# Fitting a nanobody to a Pcc1-like subunit

A protein surface that mixes acidic and oily side chains poses an awkward chemical problem. Covering the oily groups is favorable, but burying a charge is costly unless the binder supplies a partner for it. The site here, on the Pcc1-like subunit of the KEOPS complex from Methanococcales, presented both across its helical and strand regions.

The target sequence: MNCKNISNLPKFDLELVFENPKKAEIIFNSVFLEHSDSQIKSKCEMSLDNCVIKIVCVSDELSILKASIYSYLRWINVAEGIYKLTENE

The starting nanobody (VHH): EVQLVESGGGVVQPGGSLRLSCAASNFKVRYNRMSWVRQAPGKGPEWVSSISPNGGKPMYADSVKGRFTISRDNSKNTLYLQMNSLRPEDTALYYCAKDPPLGGYADRSSQGTLVTVSS

Computed backbone of the complex, before any changes:
């Protein structure tokens, strides 16, 4: 039986689990701004469910998918910095 | 626990309109891919429409394009389906779902709301 993945293309599935939903929301909103404005060539979606951020991307070329992974990791690093600025309110 | 409560179904004549609502609790519709799915009597579930987080373009099944509109109100945490030009073949139990990213729709976890289109 084939998997229910619509595509047999290379894919990454990133799941970020946080200790509380406020942190997850702050990180999500920061990364989502970059996601929305990006020219990433992979097909990507993001979601937030309580304390869990999911990011899924597919591409027909591994090099393009790799570039997408690095973009999300960089945006996550920036978002962590933003979270620290809002801590202790 | 995810809770979804649908409303707005009823009996309507062909050509009529209905607006379905799906109130969500314990998660935010703004941040999740949401779908409407329908199940006609004696048939399997059929995907109707999806909307992606934060203004992604809505998607529709070919059978409903131009007649149905999916939307959400983030302040009320509610998903909507505006159904116009209803046909007898639109008769079904309609329910909403929170979907995984780039995945199919989730299994039904709610009661749904019944739409009957008959003269």
């Amino acid at each position: 039986m084939n998997c229910k993945n619509i595509s047999n293309l290379p894919k990454f599935d990133l799941e970020l689990v946080f200790e509380n939903p406020k942190k997850a929301e702050i990180i999500f909103n920061s990364v989502f701004l970059e996601h929305s404005d990006s020219q990433i060539k992979s097909k990507c979606e993001m979601s937030l469910d309580n304390c869990v951020i999911k990011i899924v991307c597919v591409s027909d070329e591994l090099s393009i998918l790799k570039a997408s992974i690095y973009s999300y990791l960089r945006w996550i690093n920036v978002a962590e910095g933003i979270y620290k600025l809002t801590e202790n309110e | 626990e995810v809770q979804l409560v649908e409303s707005g179904g009823g009996v309507v004549q062909p050509g009529g309109s209905l607006r379905l609502s799906c109130a969500a609790s314990n998660f935010k519709v703004r941040y999740n891919r949401m779908s409407w799915v329908r199940q006609a009597p004696g048939k399997g579930p059929e995907w109707v429409s999806s909307i992606s987080p934060n203004g992604g373009k809505p998607m529709y099944a070919d059978s409903v394009k131009g007649r149905f509109t999916i939307s959400r109100d983030n302040s009320k945490n509610t998903l909507y389906l505006q159904m116009n030009s209803l046909r007898p073949e639109d008769t079904a139990l309609y329910y909403c779902a929170k979907d995984p990213p780039l995945g199919g729709y989730a299994d039904r976890s709610s009661q749904g709301t019944l739409v009957t289109v008959s003269s």

Numbering is sequential along each chain and follows no antibody scheme. Every structure and binding outcome here was computed, and none was measured.

In the starting model, binder Tyr31 lay against target Phe28 and hydrogen-bonded to target Glu25, Asn29 and Leu48. Binder Lys28 and Lys98 formed salt bridges with target Glu25 and Asp49, respectively. At each step, a script made one replacement in the best design so far, called the baseline.

## Step 1: Leu102Tyr

All told, the Leu102Tyr variant was predicted to bind more weakly. Leu102, in the binder's third binding loop (CDR3), had nestled among target strand residues Lys43, Cys44, Glu45, Val56, Cys57 and Val58, with a backbone hydrogen bond to Glu45. Tyrosine yielded no reliable pose, perhaps because its long, flat side chain fitted this patch poorly.

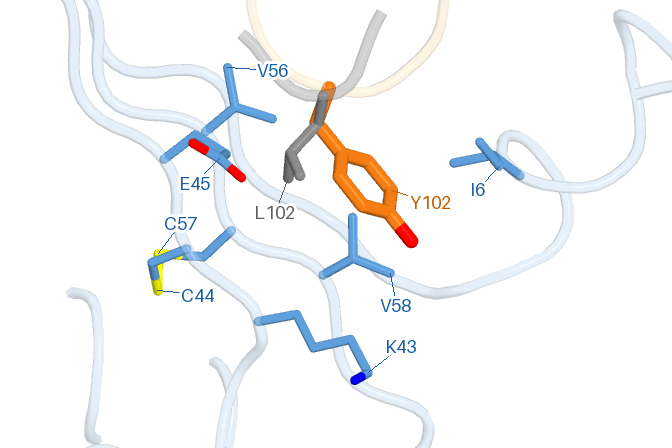
Leu102Tyr, with the old side chain in gray, the new one in orange, and target residues including Glu45, Val56 and Val58 in blue. Only one of the repeated predictions is pictured each time, with dashes for its possible hydrogen bonds; the text goes by what most predictions agree on, which may be fewer bonds.

## Step 2: Asn54Asp

Carrying Asn54Asp, the binder was predicted to be no different from the baseline. Both side chains rested on target Phe32 from the binder's second loop (CDR2). The added negative charge seemed tolerated but offered no advantage, so asparagine stayed.

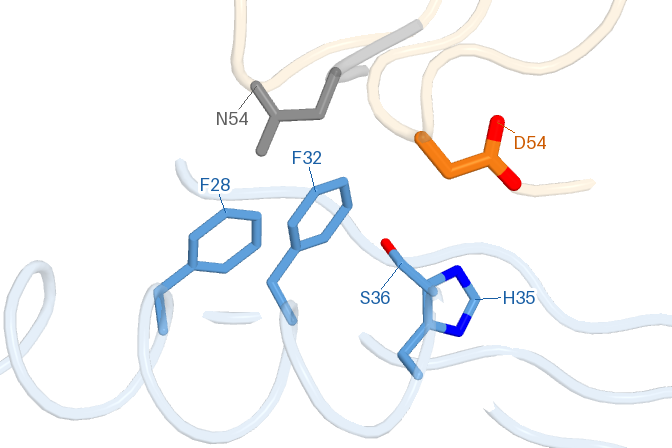
Asn54Asp beside target Phe28, Phe32, His35 and Ser36.

## Step 3: Leu102His

The computed binding call for Leu102His was a loss. Leucine's broad contact with the target strands gave way to an uncertain placement. Histidine's polar ring was plausibly a poor partner for target Val56 and Val58.

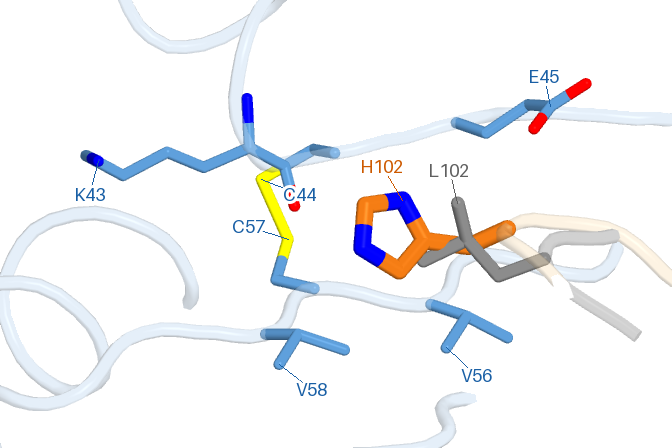
Leu102His with target Lys43 to Glu45 and Val56 to Val58.

## Step 4: Asn54Gly

For Asn54Gly, the predicted call was no difference. Glycine only grazed target Phe32, where asparagine had rested against it, suggesting that the asparagine contact contributed little. The baseline stood.

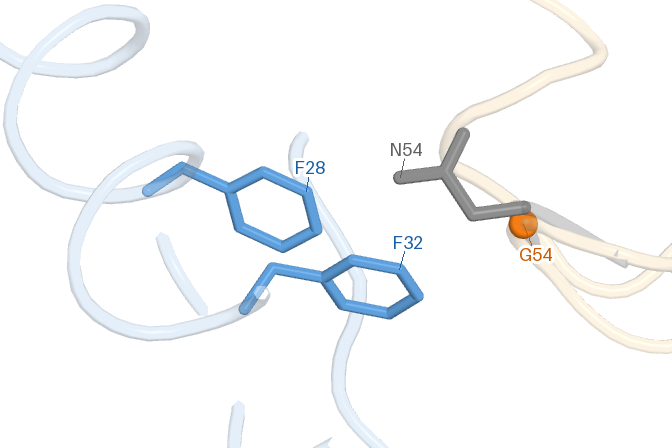
Asn54Gly near target Phe28 and Phe32.

## Step 5: Pro53Ile

The Pro53Ile variant was expected to bind more weakly than the baseline. Binder Pro53 had leaned on target Phe32, and with isoleucine the complex could not be modelled confidently. Proline restricts its own backbone, so it may have held CDR2 in a useful shape.

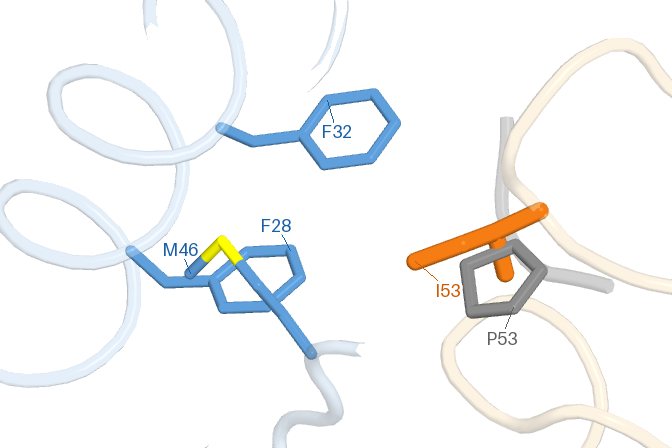
Pro53Ile near target Phe28, Phe32 and Met46.

## Step 6: Pro53Leu

Against the baseline, Pro53Leu lost on predicted binding. Again, no dependable pose emerged. Two oily substitutes had now fallen short, suggesting that proline's compact ring mattered more than greasiness beside target Phe32.

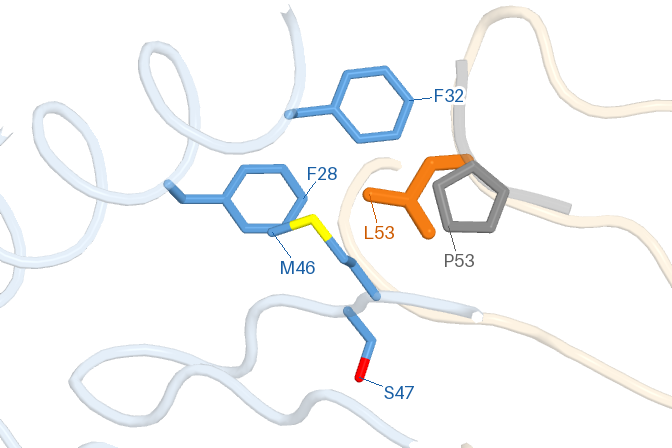
Pro53Leu with target Phe28, Phe32, Met46 and Ser47.

## Step 7: Leu102Asp

Overall, the Leu102Asp variant was modelled as binding more weakly. Its placement was unresolved, but in leucine's old position, aspartate would have put a negative charge beside two target valines and the like-charged target Glu45, probably an unfavorable setting.

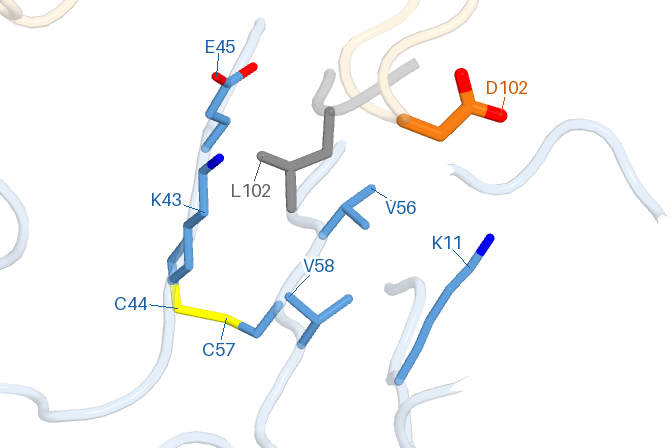
Leu102Asp laid onto the earlier design's pose, with target residues including Lys43, Glu45, Val56 and Val58.

## Step 8: Arg33Thr

With Arg33Thr, the nanobody was predicted to be a weaker binder. Arg33, in the binder's first loop (CDR1), had lain against target Glu45, and the variant found no convincing pose. Threonine lacks arginine's reach and positive charge, either of which may have mattered near that acid.

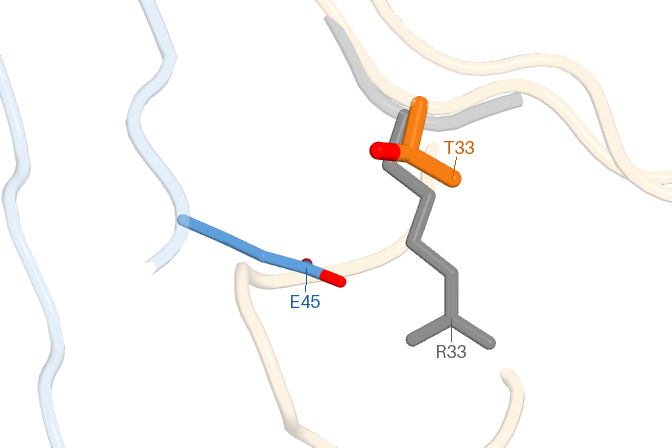
Arg33Thr beside target Glu45.

## Step 9: Gly55Leu

The computed binding call for Gly55Leu was a large gain, and it became the baseline. Neither residue at this CDR2 position touched the target consistently. Elsewhere, binder Pro53 gained contact with target Glu45, while binder Lys98 settled against target Asp49 and binder Arg108 formed a salt bridge with it. Replacing flexible glycine may have adjusted how the binder sat, but direct contacts did not explain the gain.

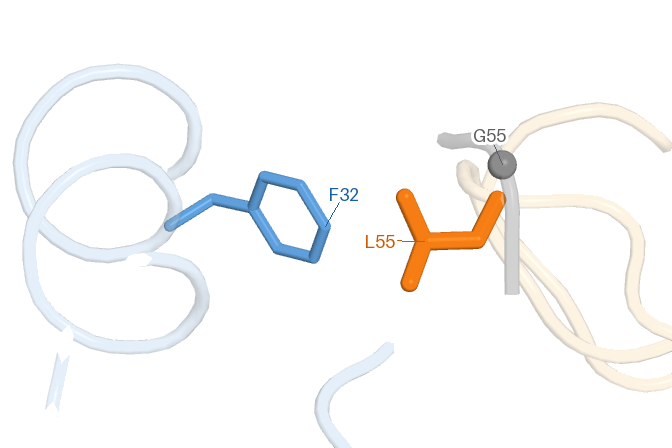
Gly55Leu near target Phe32.

## Step 10: Leu102Phe

For Leu102Phe, the predicted call was far worse. Phenylalanine kept the backbone hydrogen bond to target Glu45 and touched target Cys44, but lost target Lys43, Cys57 and Val58. Being hydrophobic was apparently not enough without leucine's branched shape.

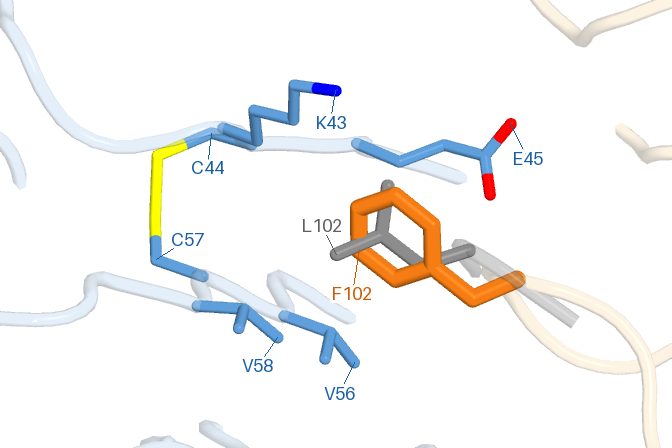
Leu102Phe with target Lys43 to Glu45 and Val56 to Val58.

## Step 11: Asn54Val

The Asn54Val variant was expected to bind more strongly than the baseline, and was carried forward. Asparagine had touched only target Phe32, whereas valine also reached target Phe28. A small oily side chain probably suited this helical pair of aromatic rings in a way that asparagine, aspartate and glycine had not.

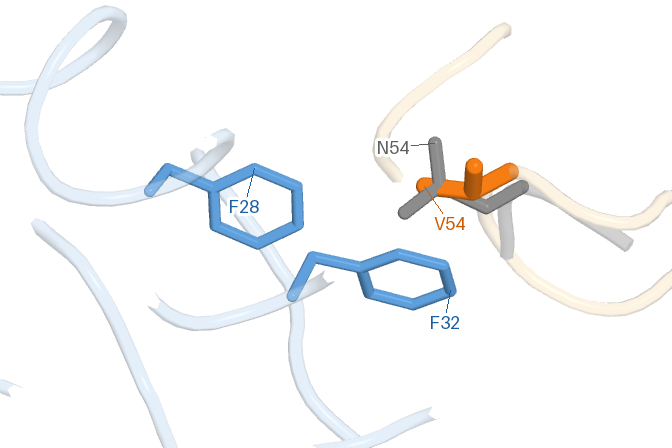
Asn54Val beside target Phe28 and Phe32.

## Step 12: Ser52Arg

Against the baseline, Ser52Arg won on predicted binding and was kept. The short CDR2 serine had only brushed target Glu45. Arginine formed a salt bridge with it and a hydrogen bond to the backbone of target Cys44, so both length and charge likely helped.

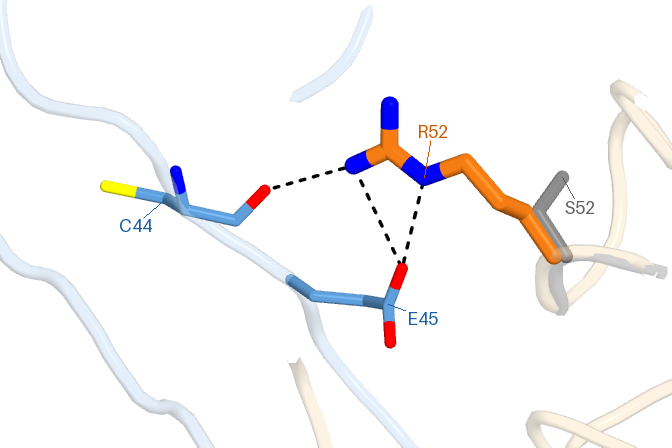
Ser52Arg with target Cys44 and Glu45.

## Step 13: Arg33Gln

All told, the Arg33Gln variant was predicted to bind far more weakly. By now, binder Arg33 formed a salt bridge with target Glu45, whereas neutral glutamine made no lasting contact. Binder Arg52 also lost its bond to target Cys44, Pro53 its contact with target Glu45, and Leu55 a contact it had acquired with target Phe32. Arg33 thus seemed to help position CDR2 as well.

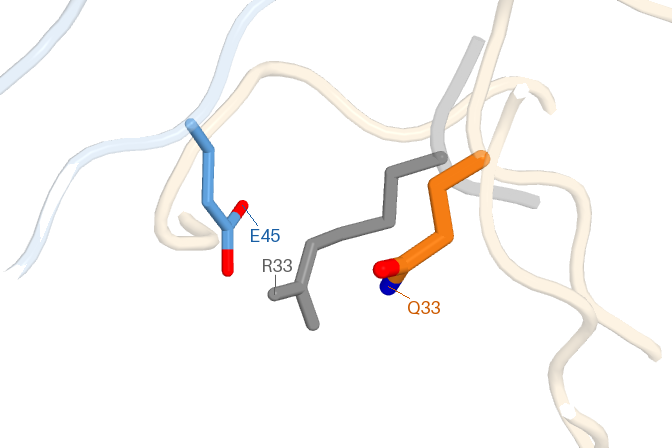
Arg33Gln beside target Glu45.

## Step 14: Val54Asn

Carrying Val54Asn, the binder was modelled as weaker than the baseline. This reversal kept target Phe32 but gave up target Phe28. Binder Arg52 traded its hydrogen bond and salt bridge for simple contact with target Glu45, and binder Pro53 left that glutamate. Valine may therefore have steadied its neighbors too.

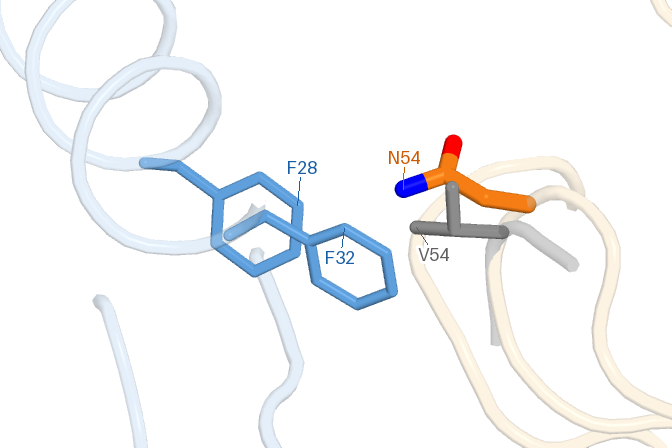
Val54Asn near target Phe28 and Phe32.

## Step 15: Pro101Leu

The predicted binding call for Pro101Leu was a large loss. Leucine kept this CDR3 proline's contacts with target Glu45, Lys54 and Val56, and added target Met46 and Ser47. However, packing was lost between binder Pro53 and target Glu45, and between binder Lys98 and target Asp49. The extra bulk may have shifted the wider interface.

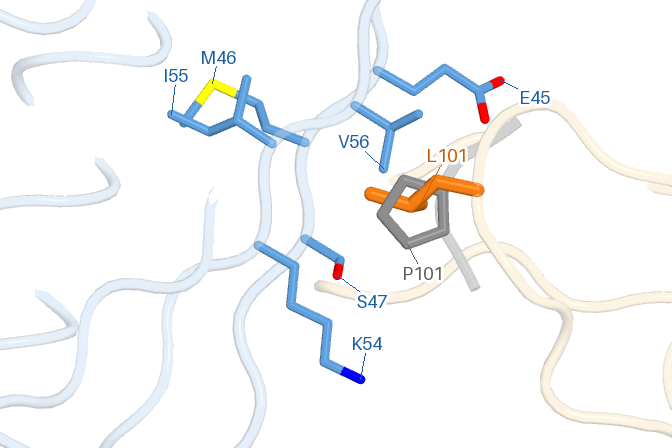
Pro101Leu with target Glu45 to Ser47 and Lys54 to Val56.

## Step 16: Asn32Leu

For Asn32Leu, the computed call was worse. The CDR1 asparagine had hydrogen-bonded to the backbone of target Leu48, which leucine's side chain cannot do. Leucine lay against charged target Asp49 instead, probably a poor exchange. Binder Lys98 also lost its packing against that aspartate, and binder Leu102 its contact with target Lys43.

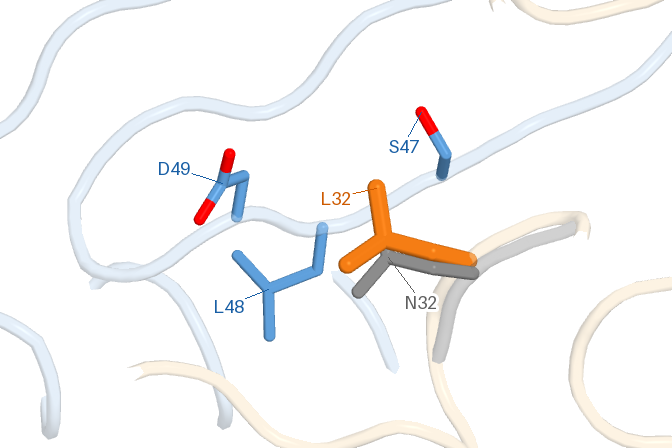
Asn32Leu beside target Ser47, Leu48 and Asp49.

## Step 17: Pro100Gly

The Pro100Gly variant was expected to show weaker binding than the baseline. Both residues only skimmed target Glu45, so the effect was probably indirect, perhaps through a looser CDR3. Binder Asp107 came close to the like-charged target Asp49, and binder Arg52 lost its hydrogen bond to target Cys44.

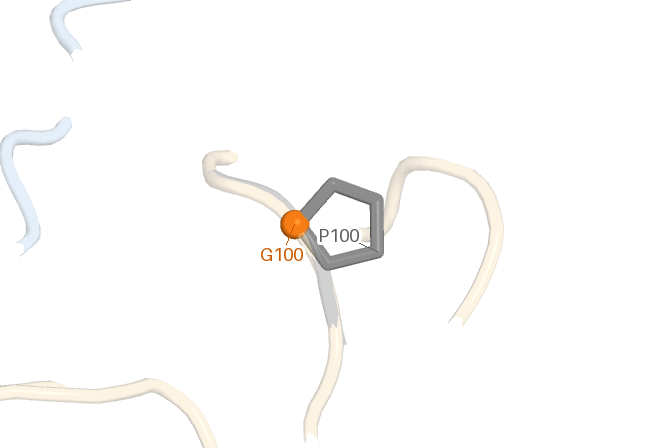
Pro100Gly, with no target residue near enough to be drawn.

## Step 18: Leu102Asn

Against the baseline, Leu102Asn lost heavily on predicted binding. Asparagine kept the backbone hydrogen bond to target Glu45 and added a bond to the backbone of target Val56, but its packing shrank to that valine alone. The new bond apparently could not repay the lost nonpolar contact.

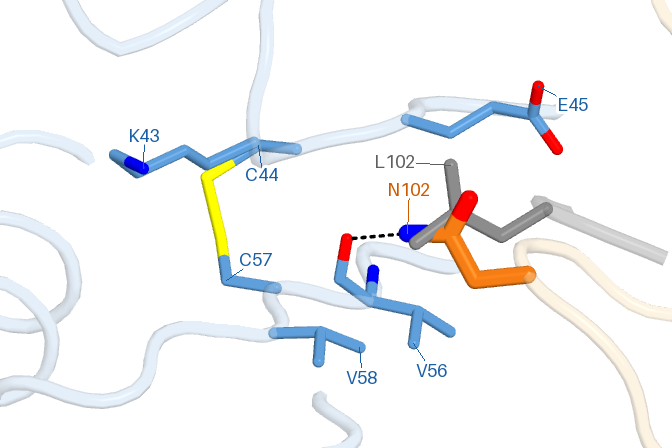
Leu102Asn with target Lys43 to Glu45 and Val56 to Val58.

## Step 19: Pro101Lys

Overall, the Pro101Lys variant was predicted to bind far more weakly. Proline had fitted against target Glu45, Lys54 and Val56, while lysine gave no trustworthy pose. As with leucine, added bulk and lost rigidity were plausible causes, here perhaps compounded by repulsion from target Lys54.

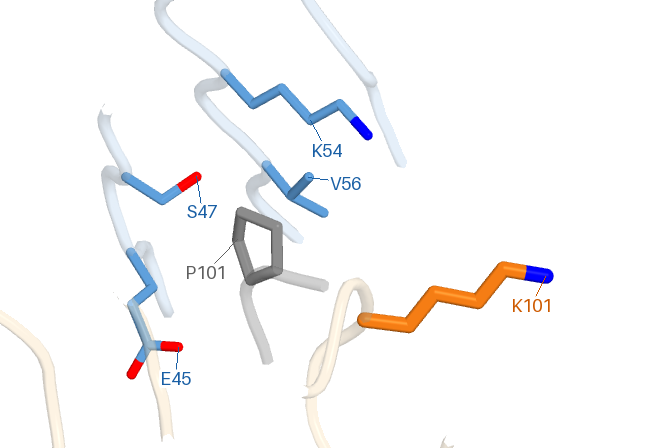
Pro101Lys laid onto the earlier design's pose, with target Glu45, Ser47, Lys54 and Val56.

## The resulting design

The best design combined Gly55Leu, Asn54Val and Ser52Arg, all in CDR2. It ranked far above the start in predicted binding, and its interface was modelled with confidence.

Its sequence: EVQLVESGGGVVQPGGSLRLSCAASNFKVRYNRMSWVRQAPGKGPEWVSSIRPVLGKPMYADSVKGRFTISRDNSKNTLYLQMNSLRPEDTALYYCAKDPPLGGYADRSSQGTLVTVSS

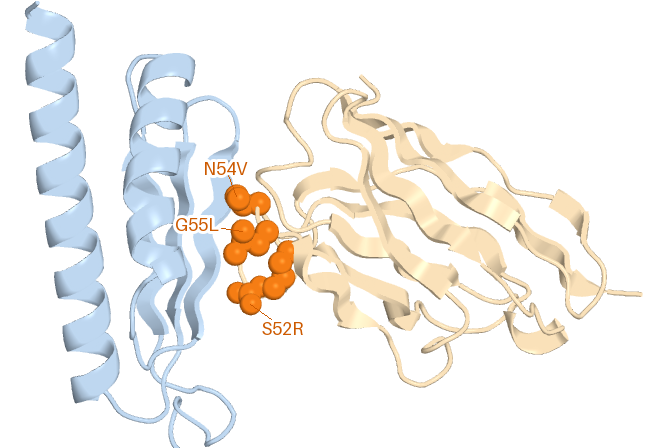
The whole final complex, with the target in pale blue, the binder in pale orange and the side chains that differ from the start as orange spheres.

## What this target wants from a binder

On the target strands, the predictions favored a compact proline at binder position 101 and a branched, nonpolar leucine at 102. Aromatic, polar and acidic replacements for that leucine all fared worse. Beside target Phe28 and Phe32, they favored a small hydrophobic valine at binder position 54, flanked by proline at 53 and leucine at 55, although the latter's benefit may have been indirect.

Around the target's acids, the predictions favored long, positive side chains, especially binder Arg33 and Arg52 against target Glu45. They also preferred binder Asn32, with its hydrogen bond to the target backbone. Binder Lys28 and Tyr31 engaged target Glu25, and binder Lys98 and Arg108 paired with target Asp49, but these positions were never varied.

The changes to avoid, by these predictions, were swapping binder Arg33 for a shorter neutral residue, making binder position 32 oily, and giving up Leu102 or the binder's prolines at 53, 100 and 101, even for a side chain that touched more of the target.